Single-residue changes in a minibinder against a Rubricoccaceae thioredoxin domain-containing protein

The starting design is a 67-residue minibinder that rests its first helix and neighbouring loops against a thioredoxin domain-containing protein from Rubricoccaceae. All structures here are predicted, and every binding outcome is inferred from them rather than measured.

Target sequence: MRARTWGHRLLWVGLLAVVVWRYLPDYRLPDLGPAPPLAGTAISGEAVDLGAYVGQVVVLNVWATWCPPCVVETPGFVDLANSFEGDVQFVGLAAEDDEDAVRRFGARYEVPYPLVMVGALDGPAPEGRVLPTTYVIDRAGRVRMRHEGLLLEPALRPVLKRLARE

Starting design: QDSLNFFEGATREDMKAFGPQIISLLDAADIEFLDYRYQFERDGDRATVYAVPKDGSGDVVRFDLSQ

The binder's first helix covers target W66, P68 and V71, and its R12 and K16 form salt bridges with target E96. From the binder's loops, F6, F7 and F33 gather around target P68 and P69, while L34 meets target L150. At the binder's N-terminus, Q1 and S3 make backbone hydrogen bonds with target G149 and L131, respectively. Each variant is made from, and compared with, the parent sequence, meaning the best design so far.

1. F33Y adds a hydroxyl to a binder loop residue that lies against target P68, P69 and V72. The change is predicted to be very damaging. Tyrosine touches the same three residues, so the contacts do not explain the loss, though a polar group may be costly on this nonpolar patch.

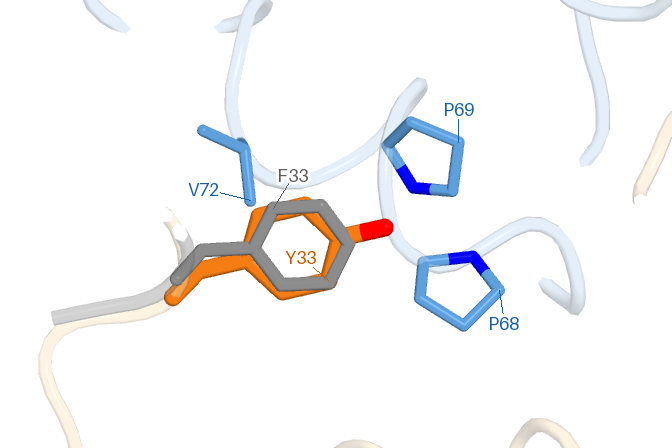
F33Y beside target P68, P69 and V72, with the old side chain in gray, the new one in orange and target residues in blue. The close-ups each come from a single predicted structure, whose polar contacts are dashed; the text follows the consensus of the predictions, so the two can differ.

2. K16H replaces the binder helix lysine that leans on target W66 and pairs with target E96. Predicted affinity falls. Histidine still touches both, but a hydrogen bond replaces the salt bridge. A mostly neutral ring is probably a poorer partner for the carboxylate than a charged amine.

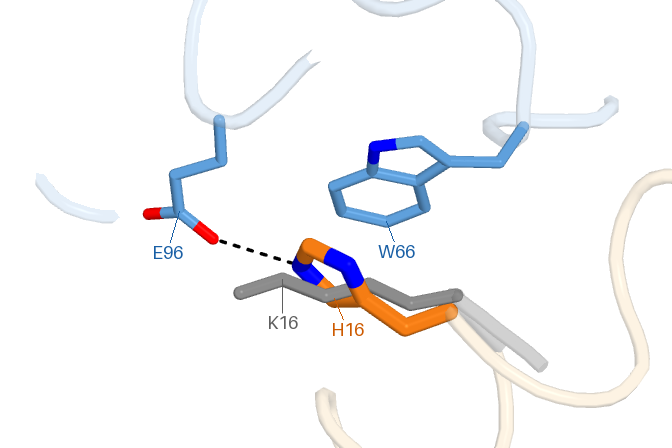
K16H with target W66 and E96.

3. I23E puts an acid in the binder helix where isoleucine contacts target W66, P68 and V71. The modelled interaction gets much weaker. Glutamate retains P68 and V71 but not W66, and its charge is likely to be poorly accommodated between nonpolar side chains.

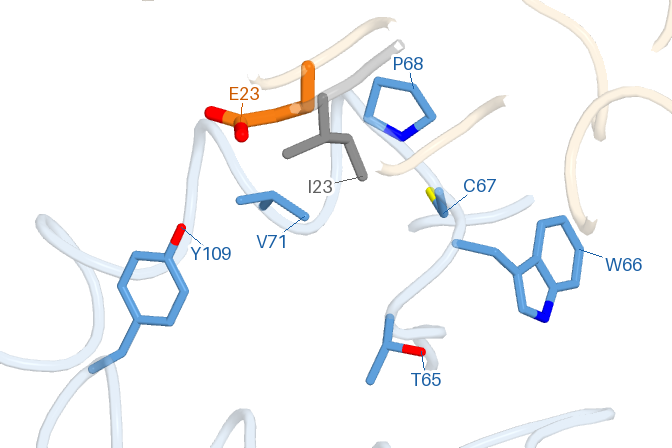
I23E among target W66, P68, V71 and Y109.

4. F7E exchanges a binder loop ring resting on target P68 for a carboxylate. This variant is predicted to bind far worse. E7 finds no lasting partner and the binder shifts: its F6 slides from target P69 to P68, and its M15 loses P68. The ring appears to help seat the surrounding residues.

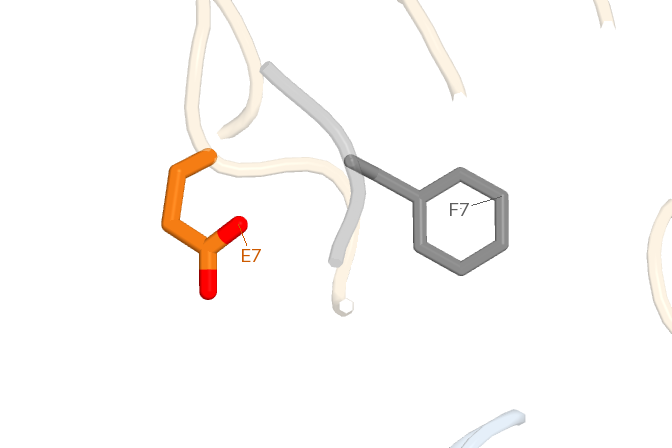
F7E, with the parent binder superposed on the variant's pose.

5. R12P changes the binder helix arginine that pairs with target E96 and hydrogen-bonds to the backbone of target R129. Predicted affinity falls sharply. Proline makes neither interaction and only grazes target W66, although binder L4 gains contact with target E148. Losing two polar anchors is the likely cause.

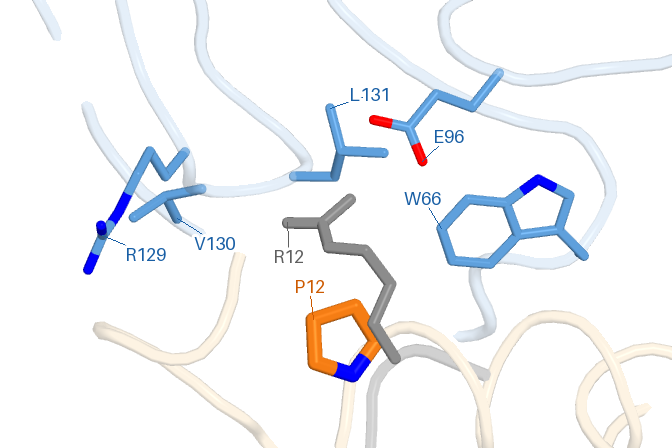
R12P with target W66, E96, R129, V130 and L131.

6. F7Y adds a hydroxyl to the binder loop phenylalanine that sits on target P68. The modelled interaction becomes far weaker. Tyrosine keeps P68, but binder R12 loses its hydrogen bond to target R129, and binder M15 and F33 lose target P68 and P69, respectively. Making room for the hydroxyl may disturb the wider interface.

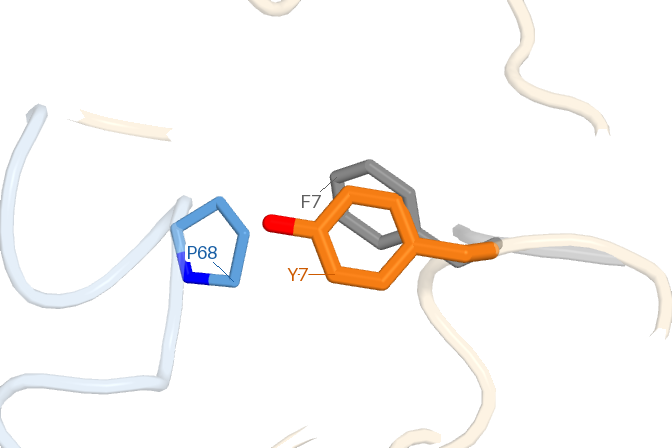
F7Y beside target P68, with the parent binder overlaid on the variant's pose.

7. P20D substitutes aspartate for the binder helix proline that lies against target W66. It is predicted to be severely damaging. D20 holds no consistent contact, and the binder adopts a different pose. Proline's nonpolar ring probably suits the tryptophan in a way that a small, strongly hydrated acid cannot.

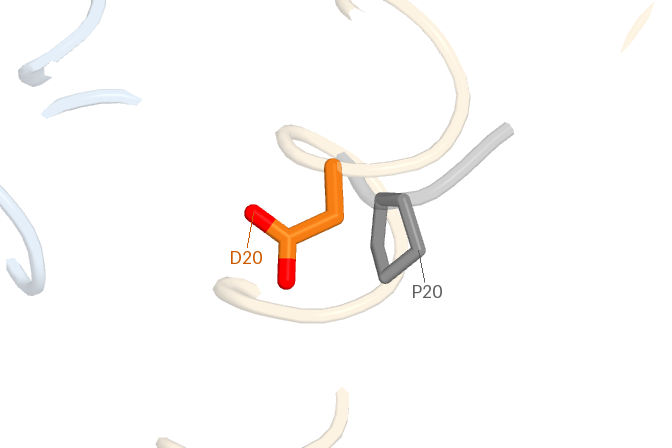
P20D, with the parent binder superposed on the variant's pose.

8. G19V adds a branched side chain to the binder helix where glycine just brushes target W66 and P68. The variant is predicted to bind much worse. It cannot be placed reliably on the target, so its contacts are unknown. Glycine may be what lets the helix approach so closely.

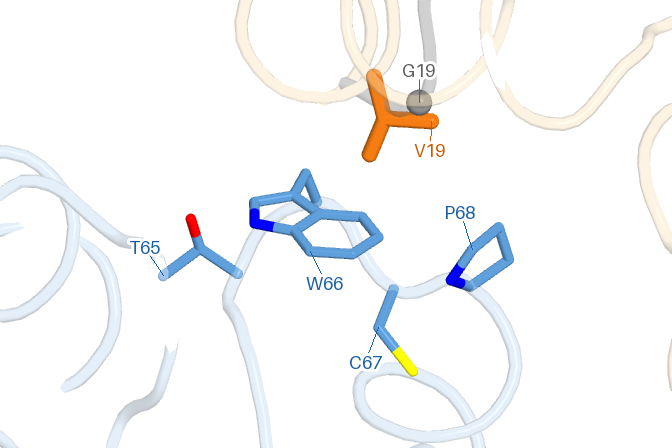
G19V with target T65, W66, C67 and P68.

9. I23L moves the branch point of the binder side chain that meets target W66, P68 and V71. Predicted affinity falls steeply. Leucine touches P68 and V71, giving up W66 and gaining nothing in return. Since the two isomers are similarly hydrophobic, shape seems to matter here.

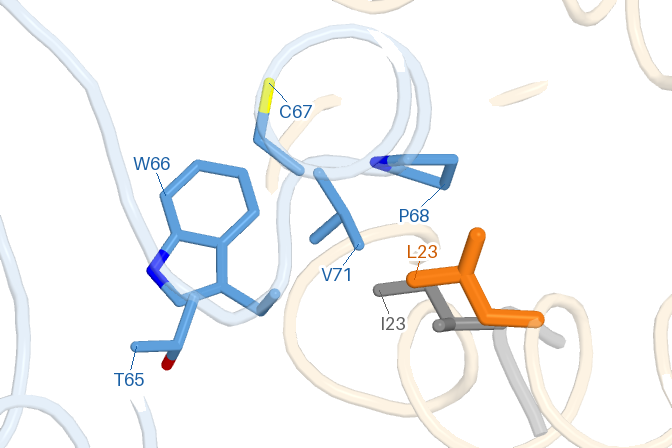
I23L near target W66, P68 and V71.

10. F33N places a small amide where the binder's ring spans target P68, P69 and V72. The modelled interaction weakens greatly. Asparagine scarcely reaches V72, the pose shifts, and binder L34 leaves target L150. Binder I22 now contacts P68, but apparently cannot replace the ring's broad nonpolar cover.

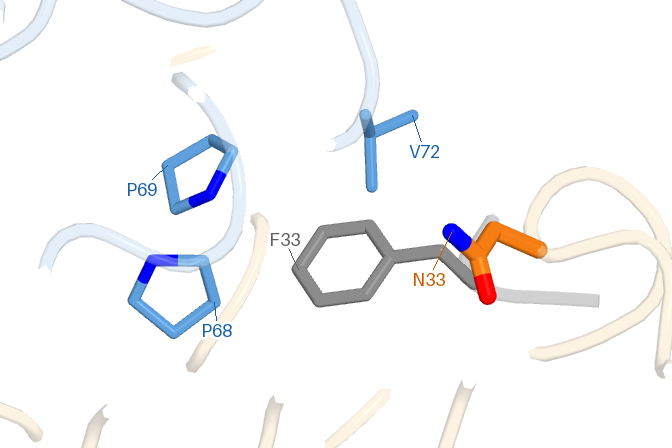
F33N with target P68, P69 and V72.

11. D2E lengthens an acidic residue near the binder's N-terminus that rests against target V130. The change is predicted to be damaging. E2 has no stable contact, and binder F33 loses target P69 while binder R12 gains target L131. With the charge unchanged, the shorter side chain presumably fits better.

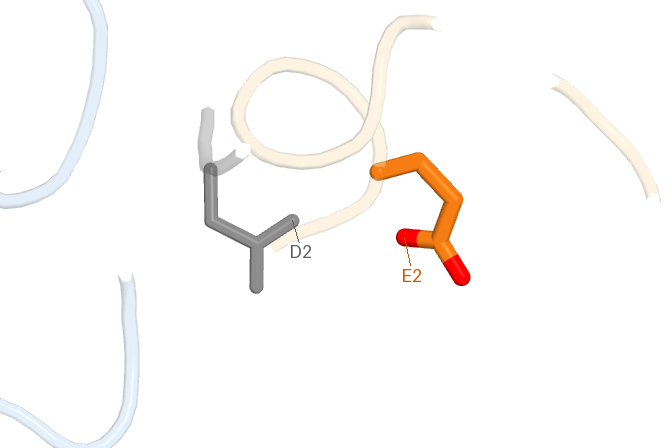
D2E, with the parent binder overlaid on the variant's pose.

12. K16E reverses the charge of the binder lysine that contacts target W66 and forms a salt bridge with target E96. Predicted affinity falls by a large margin. No dependable pose emerges. Repulsion from E96 is a plausible cause, and the smaller loss with histidine also suggests a preference for positive charge.

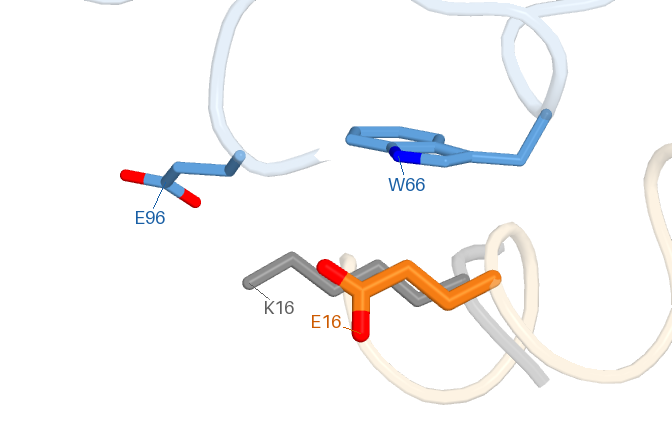
K16E with target W66 and E96.

13. M15Y introduces an aromatic ring where the binder's helix methionine touches target W66 and P68. The variant is predicted to bind far worse. Both contacts persist and offer no explanation, although flexible methionine may adapt to this space more easily than a rigid ring.

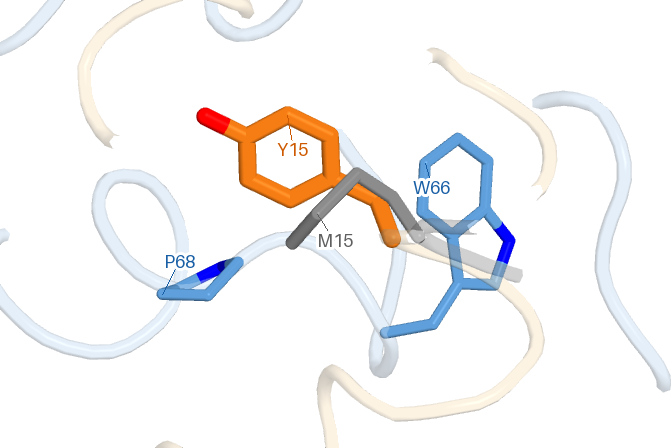
M15Y beside target W66 and P68.

14. S3G removes the side chain of a binder loop serine that touches target P69 and shares a backbone hydrogen bond with target L131. The change is predicted to be tolerated, with about the same affinity, and is not carried forward. Glycine keeps the hydrogen bond and loses P69, suggesting that serine's side chain contributes little.

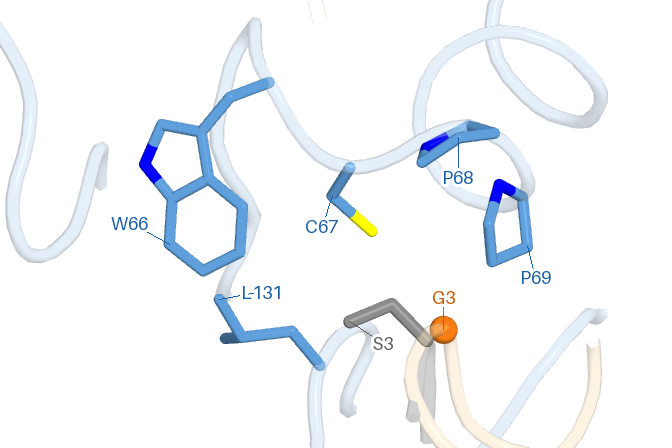
S3G with target C67, P69 and L131.

15. S3V gives a branched, nonpolar side chain to the same binder position, where serine meets target P69 and L131. The modelled interaction gets stronger, and this variant becomes the parent sequence. Valine preserves the backbone hydrogen bond and the P69 contact while also reaching target C67. Its methyl groups probably bury nonpolar surface that serine and glycine leave uncovered.

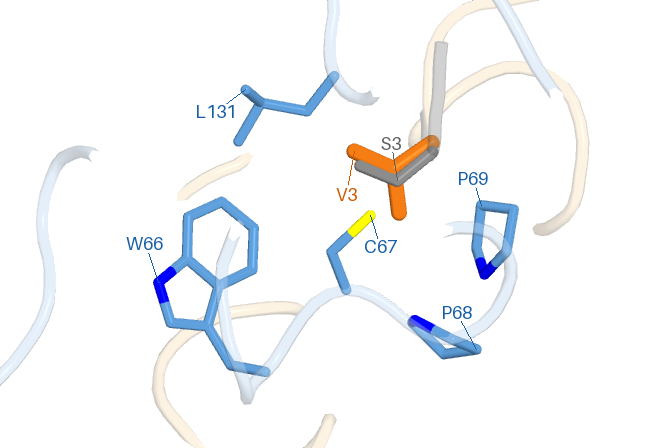
S3V with target C67, P69 and L131.

16. G19I, made in the parent sequence carrying V3, replaces the binder helix glycine that lightly touches target W66. It is predicted to be highly damaging. As with valine at this position, the binder has no reliable placement, which supports the inference that a branched side chain lacks room.

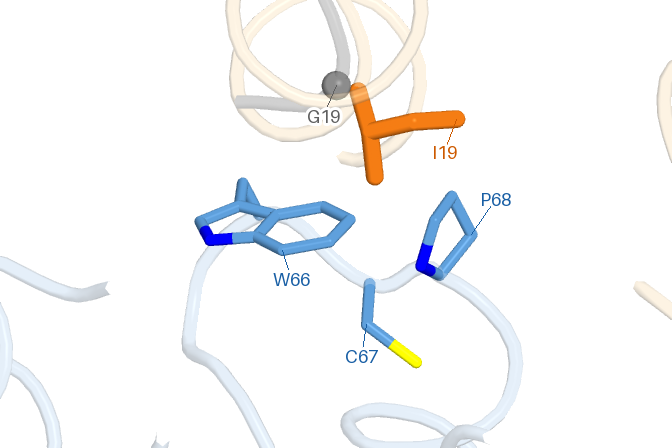
G19I near target W66, C67 and P68, with the variant superposed on the parent's pose.

17. F33V puts a smaller hydrophobic residue in place of the binder ring covering target P68, P69 and V72. Predicted affinity falls a long way. Valine only skims V72. Binder L34 moves from target L150 to L152, binder D2 loses target V130, and binder I22 picks up P68. Hydrophobicity without the ring's reach seems insufficient.

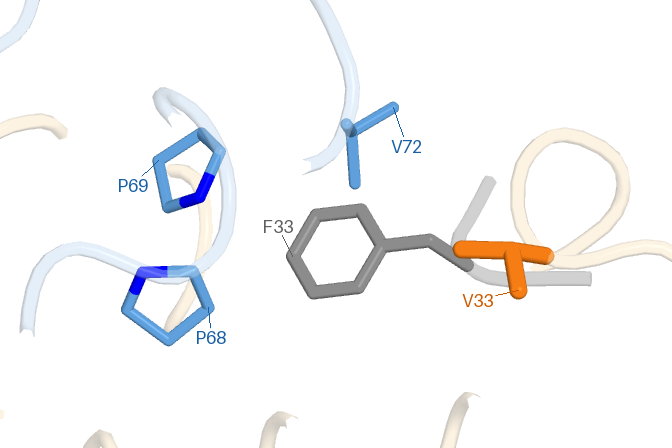
F33V with target P68, P69 and V72.

18. I23W sets a large indole in the binder helix where isoleucine contacts target W66, P68 and V71. The change is predicted to be advantageous and is kept. Tryptophan gives up W66 but retains P68 and V71, extends to target V72 and hydrogen-bonds to target Y109. These additions, which neither glutamate nor leucine makes, probably account for the gain, even though binder R12 now lies near the like-charged target R129.

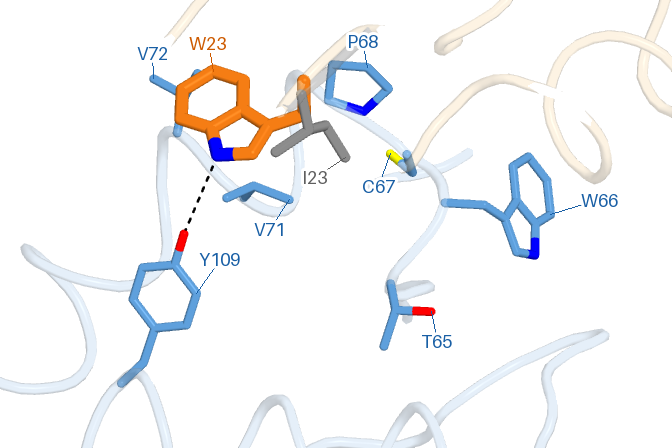
I23W among target W66, P68, V71, V72 and Y109.

The best design overall carries S3V and I23W. It has a confidently modelled interface and is predicted to bind better than the starting design.

Final design: QDVLNFFEGATREDMKAFGPQIWSLLDAADIEFLDYRYQFERDGDRATVYAVPKDGSGDVVRFDLSQ

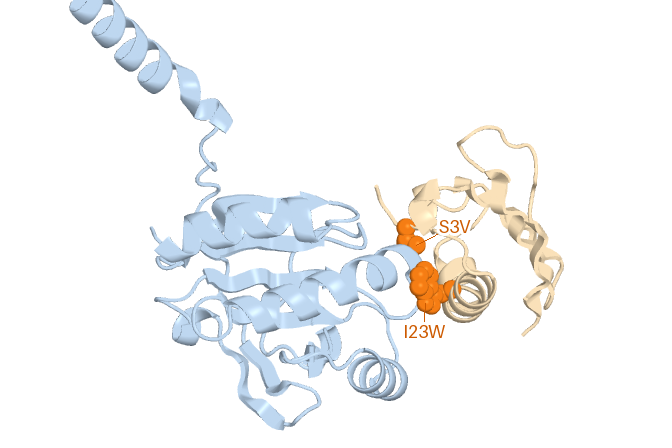
The final complex, with the target in pale blue, the binder in pale orange and the side chains that differ from the start as orange spheres.

The predictions favor a binder that closely covers the target's nonpolar stretch of W66, C67, P68, P69, V71 and V72. On the binder, this means phenylalanines at 7 and 33 against the target prolines, methionine at 15 and proline at 20 against target W66, and glycine at 19 where the helix passes close. Valine at binder position 3 adds packing while keeping the backbone hydrogen bond to target L131, and tryptophan at 23 combines broad cover with a hydrogen bond to target Y109. Beside this patch, the models favor positive binder residues, R12 and K16, paired with target E96, and the short binder D2 against target V130.

The changes to avoid in the binder, according to the same predictions, are acids at 7, 16, 20 or 23, branched side chains at 19, smaller residues at 33, and loss of either salt bridge. Chemical similarity is a poor guide on this surface, since F7Y, F33Y and I23L all sharply lower predicted affinity, as does M15Y despite keeping its contacts.